Interviewer: Which surface of the target, a putative Fis-like DNA-binding protein from Gammaproteobacteria, does this nanobody cover?

The target: MNTAEALMADAPIELTSPITEPTPAASQNQSLRDCVEQAMSNYFKHLDGQSVSAVYDLVMAEVEAPMLEVVMKYTRHNQTKAAQVLGLNRGTLRKKLKQYGLL

The starting binder: QVQLVESGGGLVQAGGSLRLSCGASGTKHRIPEMGWYRQASGKQRELVASITTGYAPNYADSVKGRFTISRDNAKNTVYLQMNSLKPEDTAVYYCKAVVSAFGLFNVYWGQGTQVTVSS

A model of the two together, with the target as the first chain:
């Protein structure tokens, strides 16, 4: 808890505001790398020895698409600037945007 | 609770066709992948076809050109069109869904539907 430090001049603020109670996954996954690793480890546990293919596609659909969304927003949907920010050529970016239905 | 409801199995003569469907319900989370597996008597369950949002479908070599997977994302429903069926296609067919929730890829399976191809 907060040591209520001197801030407590303010009355008992409703600490219903986010005392950051970590959710189990969020507090234990401090980095993006850890989150991806945990998701994939869980996936392989549930495969039950089944053959798999396209695991790359599964992961990229859940990682690459939101990355593209954020960069497009950041660049106000300027595809040329978005490509520069991402370090991709423009044709490659356009293909990926179309692939995920982000055009 | 995530639920997968399968339909479309049955008995068909060799050379015939069947269409399987599987609807996913009970979740508001993303389902990036759905697919079909099958298990013949005495054998291990094997991938038949899968489809991931934004990517081309994958097929087992034994079904390429005969089976087509498709998906209606709005209904979270996956389909398997099975043409030119062979006795070797006889198996229980299982629907699979991968649900992306809470930082995990959670796998769910349907109860299976029997497909029997007579010669």
């Amino acid at each position: 808890m907060n040591t209520a430090e001197a801030l407590m001049a303010d009355a008992p603020i409703e600490l219903t505001s986010p005392i950051t109670e970590p959710t189990p996954a969020a507090s234990q996954n401090q980095s993006l790398r850890d989150c991806v690793e945990q998701a994939m480890s869980n996936y392989f546990k549930h495969l039950d020895g089944q053959s798999v293919s396209a695991v790359y596609d599964l992961v990229m659909a859940e990682v690459e698409a939101p990355m593209l969304e954020v960069v497009m927003k950041y660049t106000r949907h300027n595809q040329t600037k978005a490509a520069q920010v991402l370090g991709l050529n423009r044709g490659t970016l356009r293909k990926k945007l179309k692939q995920y239905g982000l055009l | 609770q995530v639920q997968l409801v399968e339909s479309g199995g049955g008995l068909v003569q060799a050379g015939g066709s069947l269409r399987l469907s599987c609807g996913a319900s009970g979740t508001k989370h993303r389902i990036p992948e759905m697919g079909w597996y099958r298990q013949a008597s005495g054998k291990q369950r094997e991938l038949v076809a899968s489809i991931t949002t934004g990517y081309a479908p994958n097929y087992a070599d034994s079904v390429k050109g005969r089976f087509t997977i498709s998906r209606d994302n709005a209904k979270n429903t996956v389909y398997l069109q099975m043409n030119s069926l062979k006795p070797e296609d006889t198996a229980v067919y299982y629907c699979k869904a991968v649900v992306s929730a809470f930082g995990l890829f959670n796998v769910y399976w349907g109860q299976g539907t029997q497909v029997t191809v007579s010669s």

Designer: A mostly helical patch, including target Tyr43, Asp57, Leu58, Glu62 and Tyr100, and the loop around its Ser53. Numbering is sequential along each chain, with no antibody scheme. Every structure and outcome here is computed, and none is measured.

Interviewer: What is expected of the first candidate, with binder Asn58 to Arg in CDR2 and Val107 to Ile in CDR3?

Designer: Binding likely improves, making it the incumbent, the best design so far. Asn58 hardly reached the target, whereas Arg forms a salt bridge with target Asp57 and a hydrogen bond to the Ser53 backbone. The larger Ile keeps target Tyr43 and His46 and adds Leu47. Either substitution could be responsible.

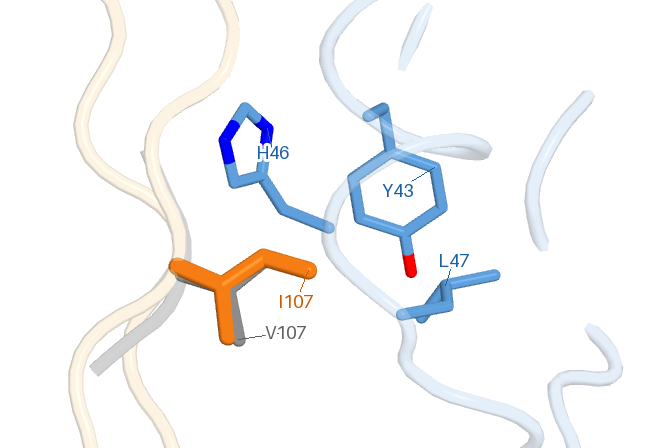
Val107 to Ile beside target Tyr43, His46 and Leu47, with the old side chain gray, the new orange and the target blue. Throughout, dashed lines are the polar contacts of just the one model drawn; a bond that most other predictions lack is treated as absent in the text.

Interviewer: Your verdict on Gly54 to Tyr in CDR2, with Phe105 to Leu in CDR3?

Designer: Detrimental, as predicted against the incumbent. Tyr54 meets target Ala61 and Tyr100 but loses glycine's backbone hydrogen bond to Gln99. Leu105 retains target Ala39, Tyr43 and Leu58 while giving up Val59 and Glu62.

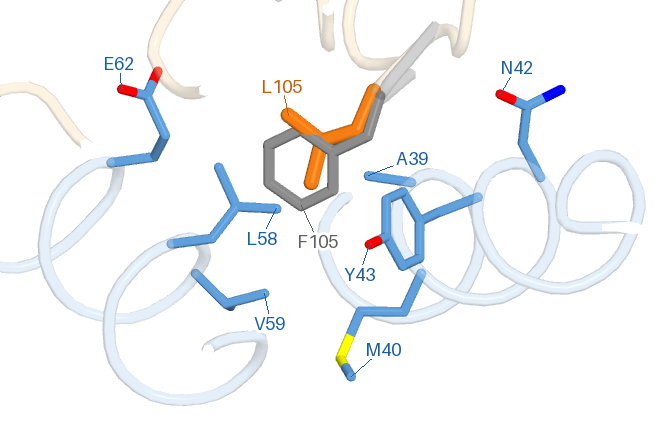
Phe105 to Leu near target Ala39, Tyr43, Leu58 and Glu62.

Interviewer: Ser100 to Gln in CDR3: gain, loss or wash?

Designer: A predicted loss. Gln still touches target Glu62, but serine's hydrogen bond disappears, as do bonds to the target's Ser51 and Ser53 backbone. The short hydroxyl side chain seems to fit better.

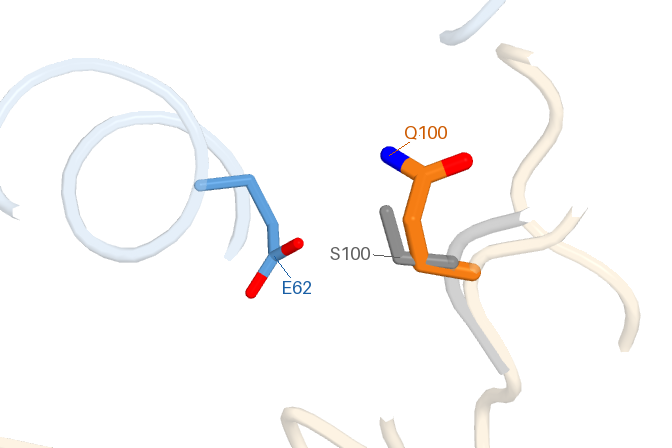
Ser100 to Gln beside target Glu62.

Interviewer: How do Leu104 to Phe and Ile107 to Leu, both in CDR3, affect modelled affinity?

Designer: Modelled affinity decreases. Phe104 merely keeps target Gln38 and Asn42, while Leu107, branching farther from the backbone, loses target Tyr43. That may be the cost.

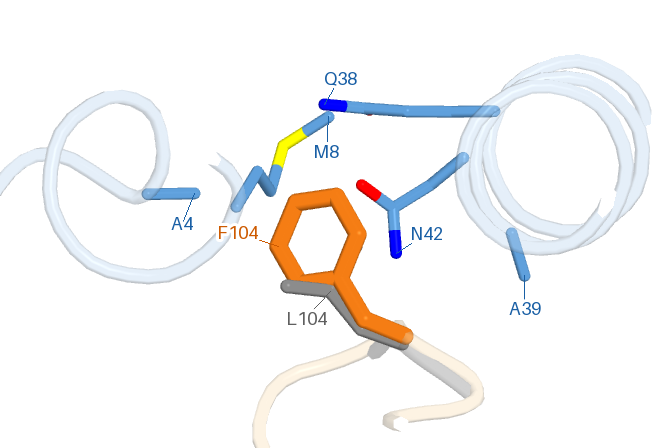
Leu104 to Phe near target Gln38 and Asn42, with the old binder laid onto the new pose.

Interviewer: Is binding predicted to be worse after Tyr55 to Gln in CDR2 and Leu104 to Asn?

Designer: Yes, far worse in the prediction, with no reliable pose. Tyr55 lay against target Asp57, Gln99 and Tyr100, hydrogen bonding to the last. Smaller polar side chains probably cannot replace the packing of that ring and Leu104.

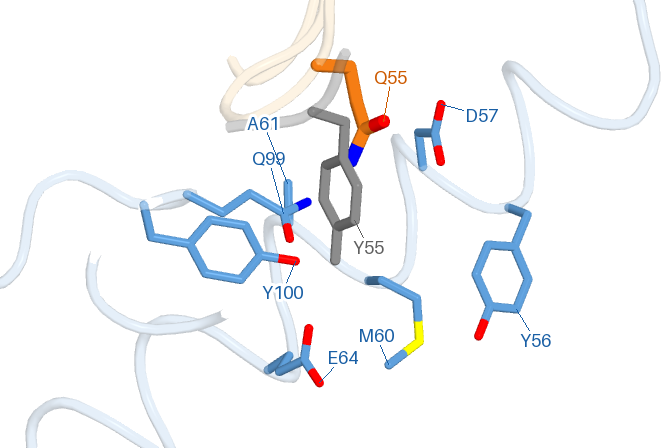
Tyr55 to Gln near target Asp57, Gln99 and Tyr100.

Interviewer: What would you expect from Tyr55 to Trp with Phe105 to Leu?

Designer: Probably stronger binding, and both carry forward. The broader Trp ring reaches target Tyr56 and Met60, keeps the Tyr100 hydrogen bond and adds one to the Asp57 backbone. Leu105 sheds the same contacts as before, so I suspect Trp55 drives the gain.

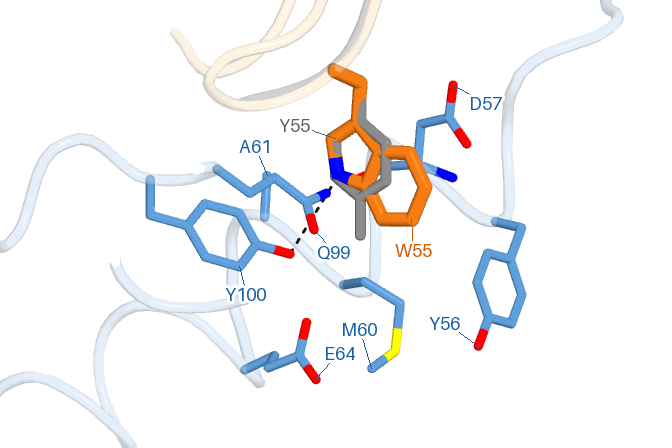
Tyr55 to Trp among target Tyr56, Asp57, Met60 and Tyr100.

Interviewer: What is the outlook for Thr52 to Trp in CDR2, with Trp55 back to Tyr?

Designer: Binding is likely much impaired, and no dependable pose emerges. Tyr55 supported a pose earlier, which suggests that Trp52 is too bulky where threonine sat against target Asp57.

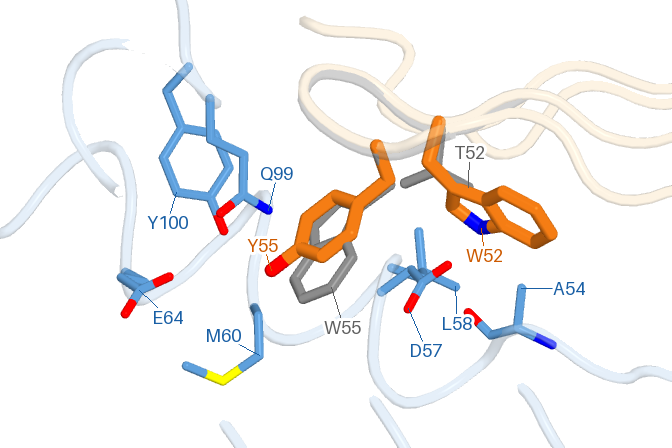
Thr52 to Trp and Trp55 to Tyr near target Asp57, Leu58 and Tyr100, laid onto the earlier design's pose.

Interviewer: And your verdict on Phe102 to Tyr in CDR3, with Ile107 to His?

Designer: Predicted to be beneficial, giving a new incumbent. His107 contacts target Tyr43, His46 and Leu47 and hydrogen bonds to the Tyr43 backbone, which an Ile side chain cannot do. Tyr102 only grazes target Pro18, Glu21 and Pro22, where Phe had no stable contact. The pose also moves and binder Lys96 loses its bond to Tyr43, so credit is uncertain.

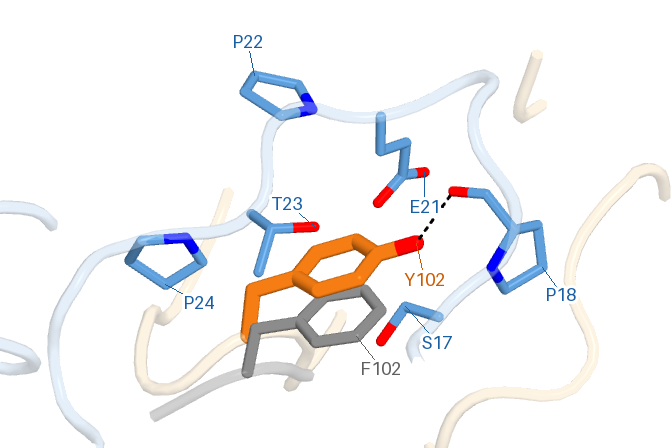
Phe102 to Tyr near target Pro18, Glu21 and Pro22.

Interviewer: Gain, loss or wash for Trp55 to Gly, Arg58 to His and Leu104 to Gln?

Designer: A large predicted loss, without a credible pose. Glycine removes the ring against target Tyr56 and Met60, and the shorter, mostly neutral His is a poor salt-bridge partner for Asp57. I cannot separate those effects from Gln104's.

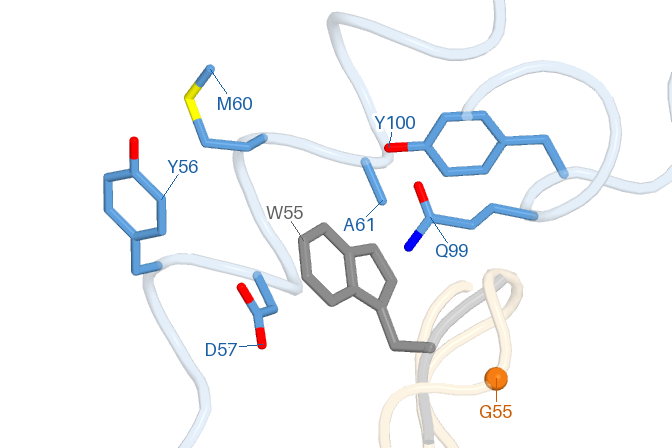
Trp55 to Gly near target Tyr56, Asp57, Met60 and Tyr100.

Interviewer: What happens to computed affinity with Thr52 to Ile, plus Ala101 to His and Asn106 to Asp in CDR3?

Designer: Computed affinity falls. Ile52 adds target Ala54 and Leu58, position 101 still has no lasting contact, and Asp106 preserves the hydrogen bond to target Asn42. But the binder shifts, and losing backbone bonds at target Ser51 and Ser53 may outweigh new polar contacts with Asp48 and Gln50.

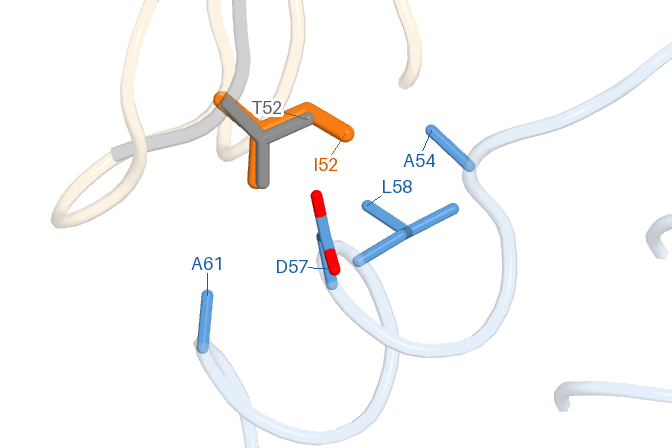
Thr52 to Ile beside target Ala54, Asp57 and Leu58.

Interviewer: Does the prediction worsen with Gly103 to Glu in CDR3 and His107 to Ser?

Designer: Yes, predicted binding is much weaker. Glu103, like glycine, only skims the target around Cys35. Ser107 loses histidine's backbone bond and nearly all its packing, and the pose moves. Serine is plausibly too small there.

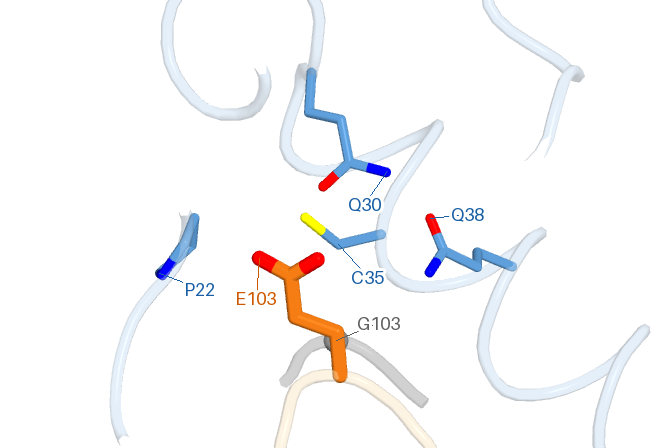
Gly103 to Glu near target Gln30, Cys35 and Gln38.

Interviewer: What should we expect from Pro32 to Asn in CDR1, with Thr52 to Lys?

Designer: Likely far weaker binding, with no trustworthy pose. Pro32 rested on target Leu58 and Glu62, and its rigidity may have steadied the loop. Lys52 could complement target Asp57 in charge but may be too long.

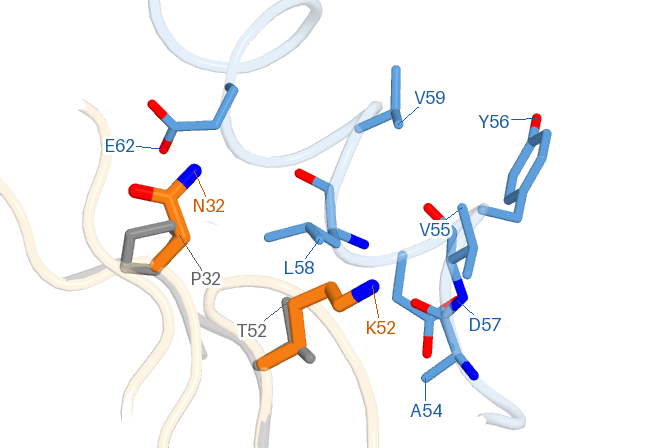
Thr52 to Lys and Pro32 to Asn near target Asp57, Leu58 and Glu62, laid onto the earlier design's pose.

Interviewer: How should Ser50 to Ala in CDR2, with Leu105 back to Phe, compare with the incumbent?

Designer: Binding is likely greatly impaired. Ala50 loses serine's faint touch on target Ala54. Phe105 regains target Glu62, but the pose shifts, parting binder Arg58 from target Asp57 and binder His107 from target Leu47. Phe was accommodated earlier, so any misfit probably depends on its surroundings.

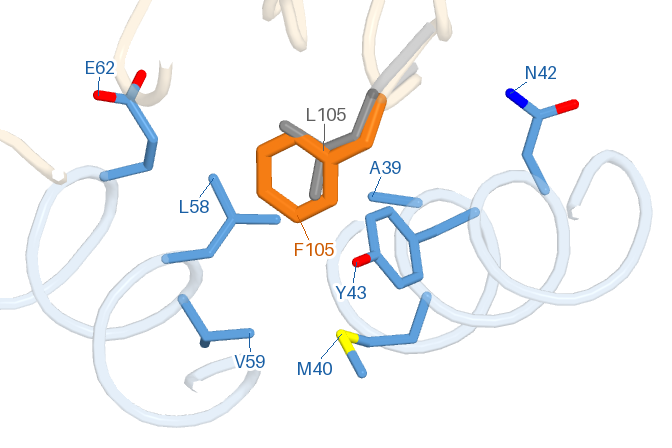
Leu105 to Phe near target Ala39, Tyr43, Leu58 and Glu62.

Interviewer: The verdict on Thr52 to Val alone?

Designer: Beneficial in the prediction, so it is kept. Swapping the hydroxyl for a methyl maintains contact with target Asp57 and adds Leu58. Ile reached Leu58 too, so its candidate may have suffered from the extra bulk or the accompanying substitutions.

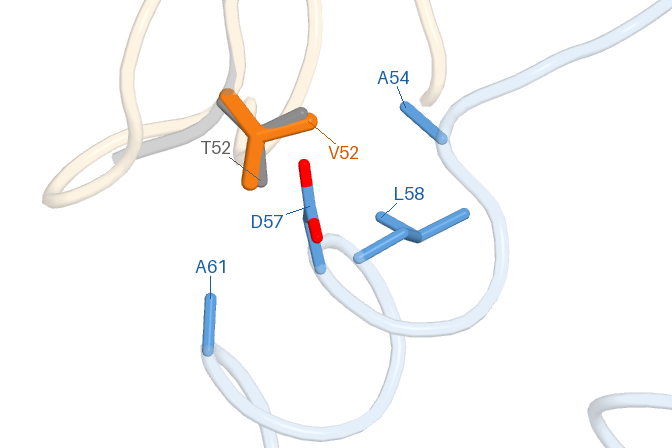
Thr52 to Val beside target Asp57 and Leu58.

Interviewer: Arg30 to Lys and Glu33 to Gln in CDR1, with Ser50 to Thr: gain, loss or wash?

Designer: A predicted gain, and all are retained. Lys30 gives up the salt bridge to target Glu62. However, Gln33 can donate a hydrogen bond to the target's Ser53 backbone, unlike the loosely placed Glu. Thr50 and the binder's framework Leu47 now press on Ser53 as binder Arg58 leaves it. That rearrangement may explain the gain.

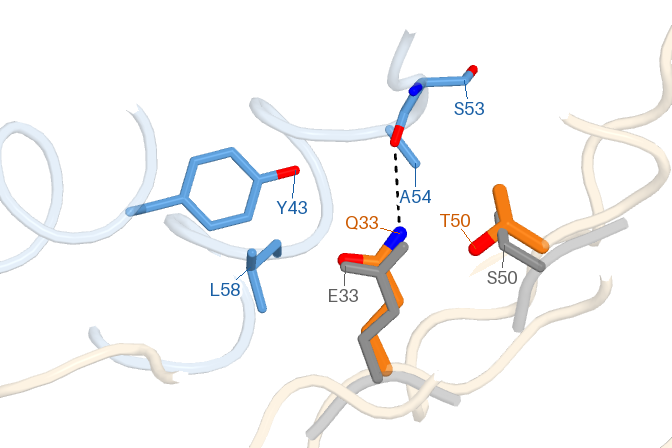
Glu33 to Gln and Ser50 to Thr near target Ser53 and Ala54.

Interviewer: How do Trp55 to Val and Leu104 to Gln affect predicted affinity?

Designer: Predicted affinity drops sharply. Val55 touches only target Asp57, forfeiting Tyr56, Met60 and the ring's hydrogen bonds. Gln104 gains a bond to target Asn42, evidently too little to compensate.

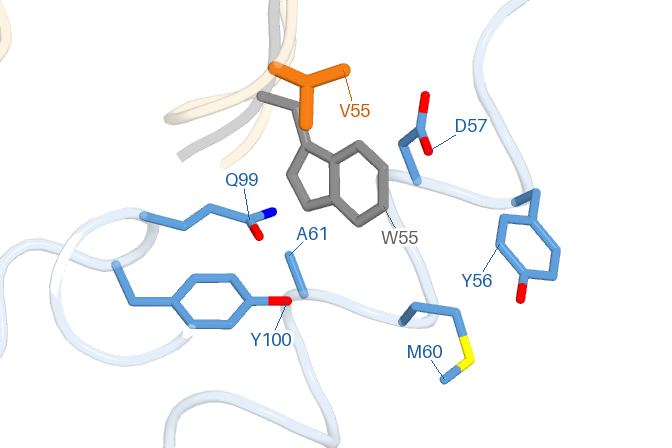
Trp55 to Val near target Tyr56, Asp57, Met60 and Tyr100.

Interviewer: Which design comes out best overall?

Designer: The incumbent that gained Lys30, Gln33 and Thr50. It is predicted to bind far better than the start, with a confidently modelled interface.

Its sequence: QVQLVESGGGLVQAGGSLRLSCGASGTKHKIPQMGWYRQASGKQRELVATIVTGWAPRYADSVKGRFTISRDNAKNTVYLQMNSLKPEDTAVYYCKAVVSAYGLLNHYWGQGTQVTVSS

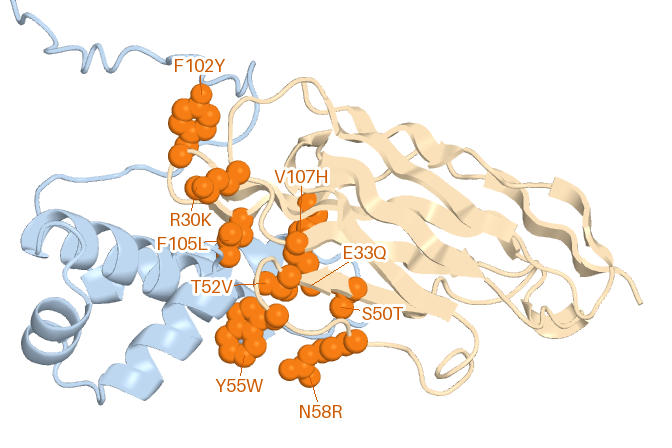
The final complex, with the target pale blue, the binder pale orange and side chains that differ from the start as orange spheres.

Interviewer: What does this target want from a binder?

Designer: In CDR2, the predictions favor Trp55 against target Tyr56, Met60 and Tyr100, a positive Arg58 facing target Asp57, compact Val52 against target Leu58, and Gly54 bonding to target Gln99. In CDR3 they favor hydrophobic Leu105 and hydrogen-bonding His107 around target Tyr43, with short Ser100 at target Glu62. Gln33 and Thr50 suit target Ser53.

They disfavor removing the ring at binder position 55, long or bulky side chains at 52, Gln at 100 and shrinking 107. Pro32 and Leu104 also look worth keeping. Most substitutions came in groups, so only Val52 and Ser100 rest on isolated comparisons.